# Designing an antibody against a Kocuria ArsR regulator

The target was a transcriptional regulator of the ArsR family from Kocuria, possibly a single domain of the protein. The site spanned helices, strands and connecting loops, where prolines and a tryptophan lay among charged side chains.

Target sequence: MTSVGSTHAAALTRFGNALSEGVRTRILLSLREAPARPTDLAESLGVSKQVVSNQLACLRGCGLVEATREGRNTWYRLADPRLGGALGELLDLVVAVDPVCCSPEGCNCA

Starting antibody Fv: VH: QVQLQQPGAELVQPGTSVRLSCKASGYTFTKYFIHWVKQRPGQGLEWIGEIFPEASLTNYNEKFKTKATLTVDKSSSTAYMQLSSLTSEDSAVYYCTRLVQKDYSLDYWGQGTLVTVSA VL: DIQMTQSPASLSASVGETVTITCRASGNVKSVFAWYQQKQGKSPQLLVYNTRKLYDGVPSRFSGSESGTQYSLKINSLQPEDFGSYYCQHYGSYRLTFGSGTKLELK

Co-folded model of the target and the binder:
């Protein structure tokens, strides 16, 4: 990569958009611990299986998770273990973020 | 106390198969990958593959895809590796070991089974 | 595929010395990187994971570090029980890869 500003920023923005949905982020954090089926995730996150399946489809389409068929079950895991590590580093950081200013709906800081 | 119990030795004939066992205790067997590792005498560690017991999901080192078959018996908390078509190159110590996925590291190891393929 | 080269292959040192063993990777594996000790005739034992985190019960004379994609295990003030073989490991792309090993021998 010889162009840093626009290419890297676009890639990071796309990743940030993937993390901006709460259920999607919780799915990624759960998959750091072990592979899981959509039914396992729905139960642990307290949301419907349809919501989980929609978010998994998005994550799979973005290349952040991968799926493996086992009988009638589909098991998901992070597409790259280093994604799990990167998420861990982010969790270790102490970040004071004003929730009014930098919400998923946008940043409305004057 | 986490333990992975392996038999100490197996003496086998060339061209046959052997099934090595790894009995887990002290933790929830189905929630952790089990990895298998080969070490020939005087040599380093060589990864064979992994299995996730709850789903029997396997992933193999390409070198071993036709040599090794990984299975589990969830009711006895035992992982198995079958080695087929044994040759003298298969004579080695074989370890089973547990992966802690979020740490991407192997925190408990069995004592290893010495497989000797007699000429 | 992330390649990894461990060095040195062997190392002679005296009790009380400080030694460093290195693994160079072709990419960033910090979060999936570990070190193991194997004493002769024994199973490997985890020393360090996540590049820098000491496994429970490992003496503080062991430390891990990284500089770019070079990963190092440092052993301060060697003790007699530290002699044996050392292996690095990464788990990039869900494929577990060990370094070739470093045999640490008493001079």

Numbering is sequential along each chain. Antibody residues are always labelled heavy or light, and unlabelled residues belong to the target. Binding was never measured; every structure and effect described here came from a structure prediction model.

At the start, heavy CDR-H1 and CDR-H2 covered Pro35 and Trp75, CDR-H3 reached Leu31 through Ala34 as well as Pro81, and the light chain lay along residues from Arg77 to Glu89. Each design was built on the best design so far and compared with it, and its changes were kept only if it scored higher.

## Design 1: heavy F52H + light S31N + light Y94H

Heavy Phe52 rested against Ala34, Pro35 and Trp75, and light Ser31 against Gly85. Light Tyr94, in CDR-L3, lay across Arg77, Leu78, Asp80 and Pro81 and hydrogen-bonded to the Leu78 backbone.

The design scored below the start. Light Asn31 added contact with Glu89, but heavy His52 kept only Pro35, and light His94 bonded to Glu66 while leaving Leu78, Asp80 and Pro81. The smaller rings probably covered too little surface.

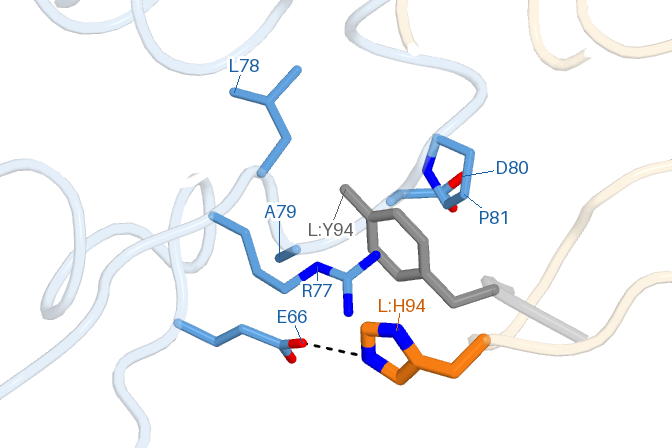
Light Y94H near Glu66 and Arg77 to Pro81, with the old side chain gray, the new one orange and target residues blue. Dashes in these pictures mark polar contacts in a single prediction; the text counts only contacts that most of the models share.

## Design 2: heavy F52I + heavy Y104N + light V32Y

Besides heavy Phe52, this design changed heavy Tyr104, which touched Pro81 and bonded to its backbone, and light Val32, which touched Pro81 and Arg82.

The predicted loss was large, and the model could not place the antibody reliably. Removing aromatic rings from both proline patches may have been responsible.

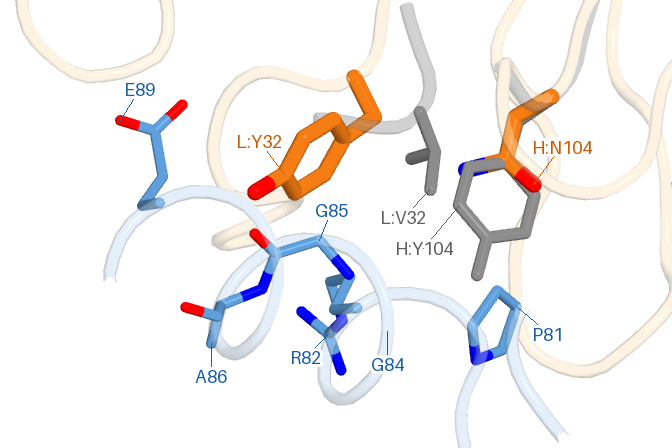
Light V32Y + heavy Y104N laid onto the earlier pose, near Pro81, Arg82 and Gly85.

## Design 3: heavy K102Y + heavy Y104K + light N50Y

In CDR-H3, heavy Lys102 leaned on Glu33 and heavy Tyr104 on Pro81. Light Asn50 only grazed Glu89.

The combination was predicted to be harmless but brought no gain. Heavy Tyr102 added Arg32, and light Tyr50 hydrogen-bonded to Glu89 and the Gly85 backbone. These additions perhaps offset the backbone bonds lost by heavy Gln101 and at heavy position 104.

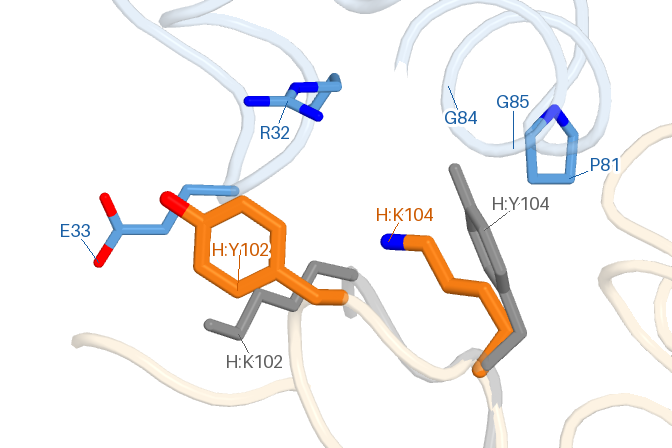
Heavy Y104K + heavy K102Y with Arg32, Glu33 and Pro81.

## Design 4: heavy F52A + heavy A55Y + light S93L + light Y94L

Heavy Phe52 and heavy Ala55 both met Trp75. Light Ser93 brushed Pro81, next to light Tyr94 and its bond to Leu78.

The predicted effect was strongly negative, with no dependable binding arrangement. Losing both rings was a plausible cause, although the other changes could have contributed.

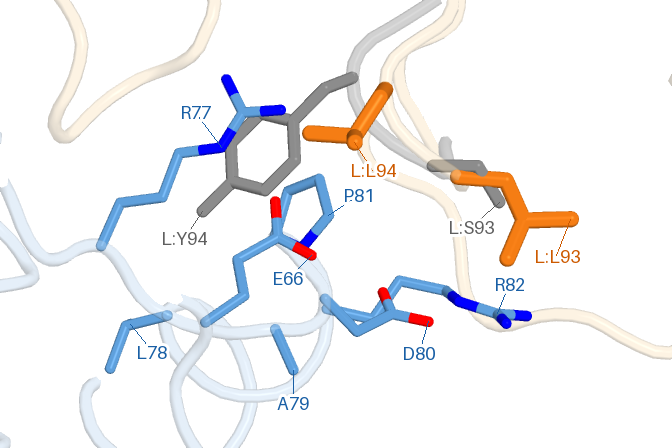
Light Y94L + light S93L superimposed on the earlier pose, beside Arg77 to Arg82.

## Design 5: heavy F52I + heavy A55G + heavy Q101N + light N28D

Heavy Gln101 hydrogen-bonded to the backbones of Leu31 and Arg32, and the light Asn28 backbone bonded to Arg82. Heavy Phe52 and heavy Ala55 sat against Trp75.

This design scored far below the start, and its position on the target was uncertain. Asparagine carries glutamine's amide on a shorter arm, so lost reach may have compounded the loss of heavy Phe52.

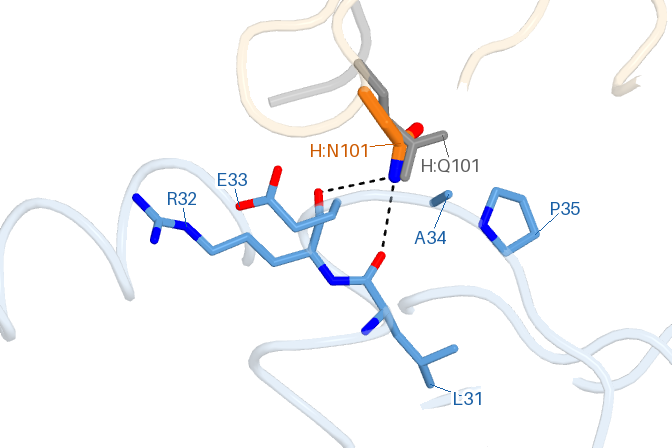
Heavy Q101N beside Leu31 to Pro35.

## Design 6: heavy A55G + heavy K102I + light G92F + light S93P

Heavy Ala55 touched Trp75 and heavy Lys102 touched Glu33, while light Gly92 and light Ser93 hardly reached Pro81.

The predicted effect was neutral. Heavy Ile102 settled against Arg32 and heavy Glu54 gained a salt bridge to Arg37, but hydrogen bonds to Arg32, Pro81 and Arg82 disappeared. Gains and losses apparently cancelled.

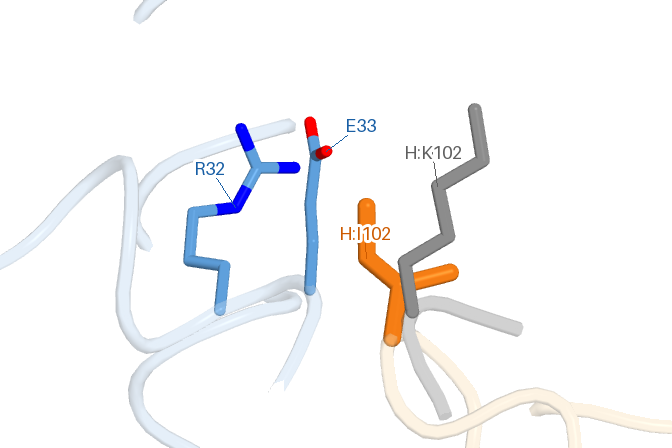
Heavy K102I next to Arg32 and Glu33.

## Design 7: heavy F33W + light K30G

Heavy Phe33, in CDR-H1, rested on Pro35. Light Lys30, in CDR-L1, formed a salt bridge with Glu89.

The pair was predicted to be helpful and was carried forward. Heavy Trp33 stayed on Pro35, light Gly30 gave up the salt bridge, and light Ser31 shifted onto Glu89. A broader ring may have covered the proline better, but the contacts did not clearly explain the gain.

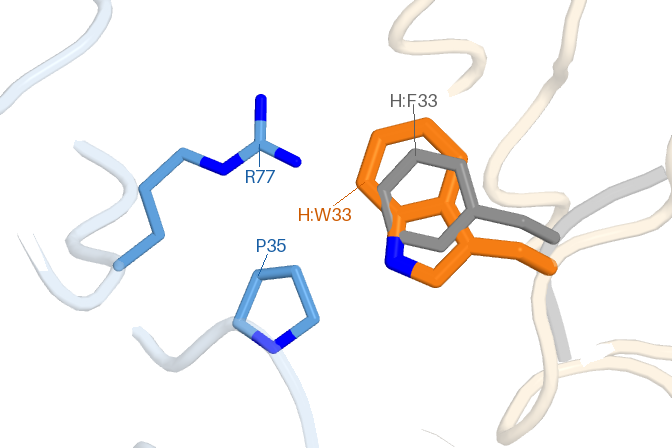
Heavy F33W with Pro35 and Arg77.

## Design 8: heavy L57F + heavy K102M + light Y94A

Heavy Leu57 contacted Thr68, Glu70 and Trp75, heavy Lys102 contacted Arg32 and Glu33, and light Tyr94 still stretched from Arg77 to Pro81.

The result was a predicted loss. Both new heavy residues preserved their predecessors' contacts, whereas light Ala94 made no lasting contact. That pointed to the missing tyrosine as the likeliest cause.

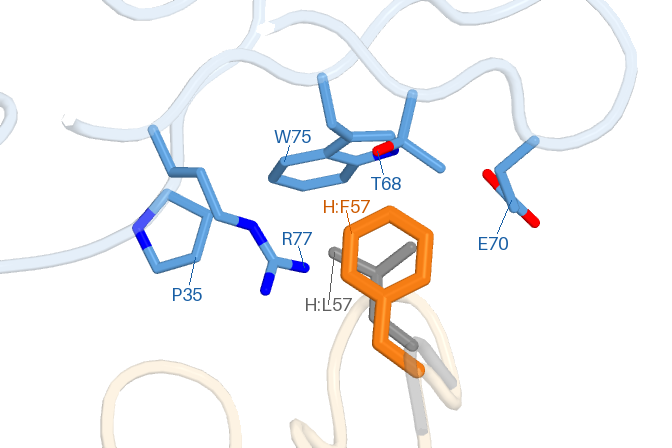
Heavy L57F among Thr68, Glu70 and Trp75.

## Design 9: heavy E50R + heavy A55P + heavy N59D + light Y91Q

Heavy Glu50 formed a salt bridge with Arg77, and heavy Ala55 met Trp75. Heavy Asn59 had no stable partner, and light Tyr91 skimmed Pro81.

It scored below the best design so far. Heavy Pro55 kept Trp75 and heavy Asp59 took over the salt bridge, but heavy Arg50 brought positive charge close to Arg77, probably repelling it.

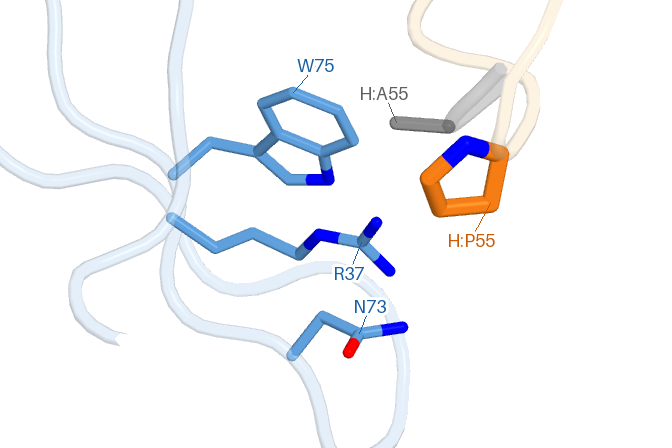
Heavy A55P near Arg37, Asn73 and Trp75.

## Design 10: heavy K31R + heavy L57V + light Y94Q

Heavy Lys31 grazed Ala34, heavy Leu57 covered Thr68, Glu70 and Trp75, and light Tyr94 held the Leu78 backbone.

These changes were predicted to be very harmful. Heavy Arg31 remained marginal, heavy Val57 scarcely reached Glu70, and light Gln94 bonded only to Glu66. Both chains had lost packing, which likely explained the drop.

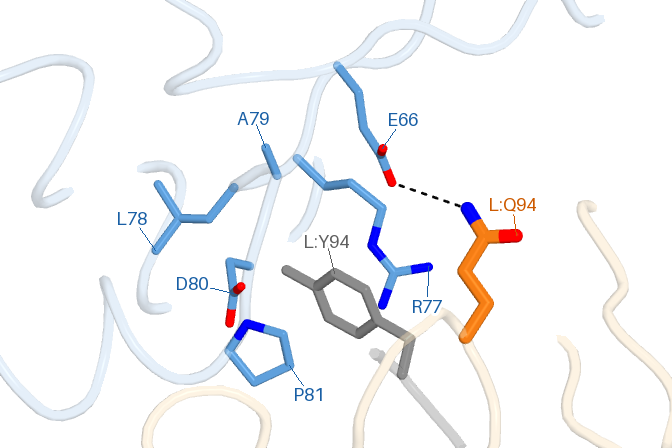
Light Y94Q with Glu66 and Arg77 to Pro81.

## Design 11: heavy A55F + heavy S56K + light V29E + light V32F

Heavy Ala55 lay on Trp75 and light Val32 on Pro81. Light Val29 brushed Arg82, and heavy Ser56 had no consistent contact.

The predicted effect was negative. Heavy Phe55 reached Pro35, Ala36, Arg37 and Asp40, and light Phe32 added Gly85. However, heavy Phe52 lost Trp75 and heavy Leu57 lost Thr68, suggesting that the extra bulk displaced existing packing.

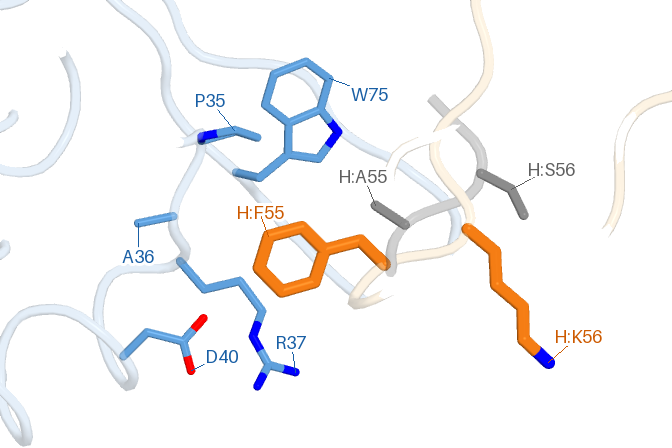
Heavy A55F + heavy S56K near Pro35, Arg37, Asp40 and Trp75.

## Design 12: heavy Q101M + light V32D

Heavy Gln101 bonded to the Leu31 and Arg32 backbones, while light Val32 sat against Pro81.

A large predicted loss followed. Heavy Met101 touched Arg32 and Glu33 but had no amide for those bonds, and light Asp32 left Pro81 for Arg82. Each probably mismatched its surroundings: a nonpolar side chain faced polar backbone, and a charge replaced a hydrophobic contact.

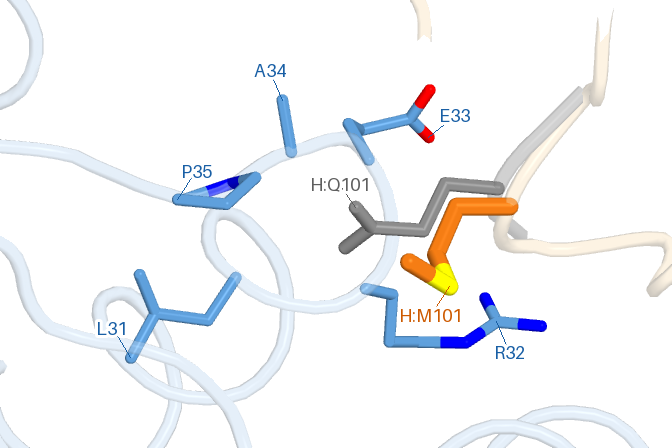
Heavy Q101M alongside Leu31 to Pro35.

## Design 13: heavy A55G + light V29I + light S31T + light T51A

Heavy Ala55 touched Trp75 and light Ser31 touched Glu89. Light Val29 just reached Arg82, and light Thr51 made no regular contact.

This scored above the best design so far and replaced it. The new residues made little contact themselves, but heavy Leu57 gained Pro35, heavy Tyr104 regained its Pro81 backbone bond, and light Val32 recovered Arg82. Small peripheral changes may have let their neighbours settle better.

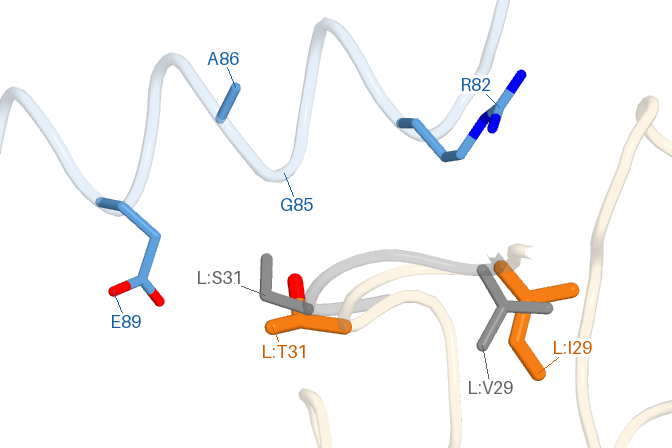
Light S31T + light V29I near Arg82, Gly85 and Glu89.

## Design 14: heavy W33Y + heavy S56N + heavy L99F

Heavy Trp33 covered Pro35, heavy Ser56 now grazed Glu70, and heavy Leu99 in CDR-H3 had no persistent target contact.

The predicted effect was positive, and the changes were kept. Heavy Tyr33 still covered Pro35, and the other contacts were also unchanged, so they offered no explanation.

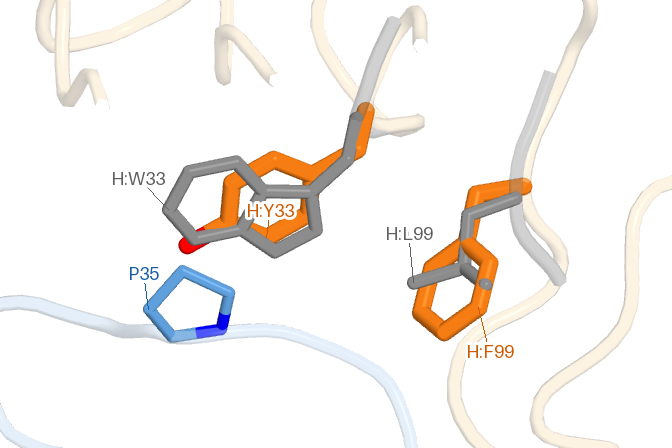
Heavy W33Y + heavy L99F with Pro35.

## Design 15: heavy L57R + heavy Q101R + light R52H + light Y94E

Heavy Leu57 touched Pro35, Glu70 and Trp75, while heavy Gln101 and light Tyr94 bonded to the target's backbone. Light Arg52 by now formed a salt bridge with Glu89.

The design scored far below design 14, and no trustworthy complex emerged. Charges probably suited the formerly neutral contact positions poorly, and histidine was unlikely to sustain the salt bridge.

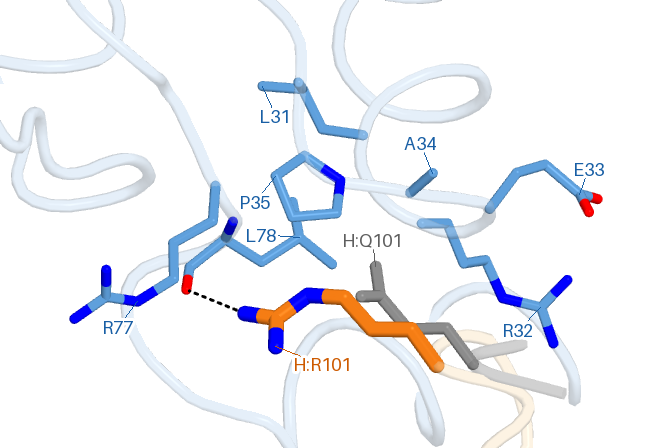
Heavy Q101R near Leu31 to Pro35, Arg77 and Leu78.

## Design 16: heavy F52P + heavy Y104F

Heavy Phe52 covered Ala34, Pro35 and Trp75. Heavy Tyr104 touched Pro81 and Gly84 and bonded to the Pro81 backbone.

The pair was predicted to be severely harmful, leaving the antibody's placement unresolved. Designs 3, 6 and 7 had lost the Pro81 bond without a net penalty, so suspicion fell mainly on heavy Pro52, which lacked the aromatic ring and may have distorted CDR-H2.

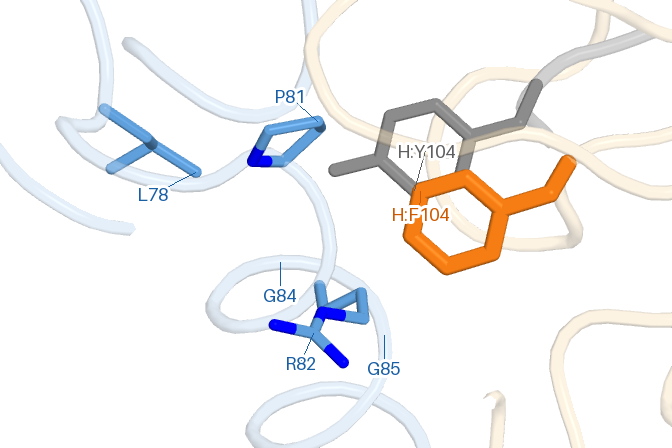
Heavy Y104F beside Pro81, Gly84 and Gly85.

## Design 17: heavy L57I + heavy Q101T + light T31I

Heavy Leu57 met Pro35, Glu70 and Trp75, heavy Gln101 engaged Leu31 through Ala34, and light Thr31 touched Glu89.

The outcome was a predicted loss. Light Ile31 added Gly85, but heavy Ile57 lost Glu70 and heavy Thr101 retained only Glu33. Threonine was probably too short to reach the target's backbone.

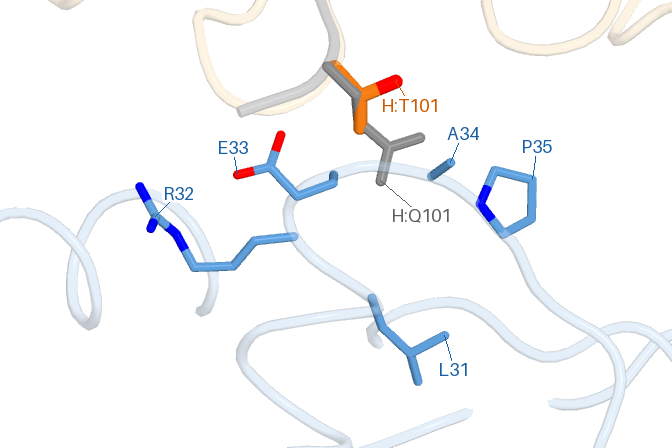
Heavy Q101T next to Leu31 to Pro35.

## The final design and what the target wanted

Design 14 was the best overall and scored far above the start. It carried heavy F33Y + A55G + S56N + L99F and light V29I + K30G + S31T + T51A.

Final sequence: VH: QVQLQQPGAELVQPGTSVRLSCKASGYTFTKYYIHWVKQRPGQGLEWIGEIFPEGNLTNYNEKFKTKATLTVDKSSSTAYMQLSSLTSEDSAVYYCTRFVQKDYSLDYWGQGTLVTVSA VL: DIQMTQSPASLSASVGETVTITCRASGNIGTVFAWYQQKQGKSPQLLVYNARKLYDGVPSRFSGSESGTQYSLKINSLQPEDFGSYYCQHYGSYRLTFGSGTKLELK

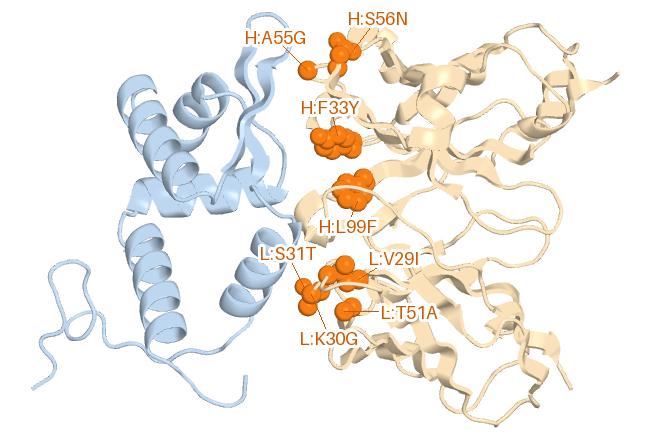
The final complex, with the target pale blue, the antibody pale orange and side chains that differ from the start as orange spheres.

Changes always came in groups, so preferences at individual positions remained inferences. The predictions favored aromatic rings against the target's prolines: heavy Phe52 on Pro35 and Trp75, an aromatic residue at heavy position 33, and light Tyr94 on Pro81 with a hydrogen bond to the Leu78 backbone. Medium-sized hydrophobic residues, heavy Leu57 and light Val32, completed those patches.

They also favored the long, neutral amide of heavy Gln101 beside the Leu31 and Arg32 backbones. Every design replacing it scored lower, although design 3 lost its hydrogen bonds at no net cost. Heavy positions 102 and 104 were more tolerant in some combinations. Complementary charges rounded out the final model, pairing heavy Glu54 with Arg37, light Arg52 with Glu89, and light Lys53 with Asp92.

The predictions argued against replacing heavy Phe52 or light Tyr94, putting a large ring at heavy position 55 or light position 32, introducing charge at hydrophobic contacts, or placing positive charge beside Arg77. They favored preserving the central contacts and adjusting the residues around them.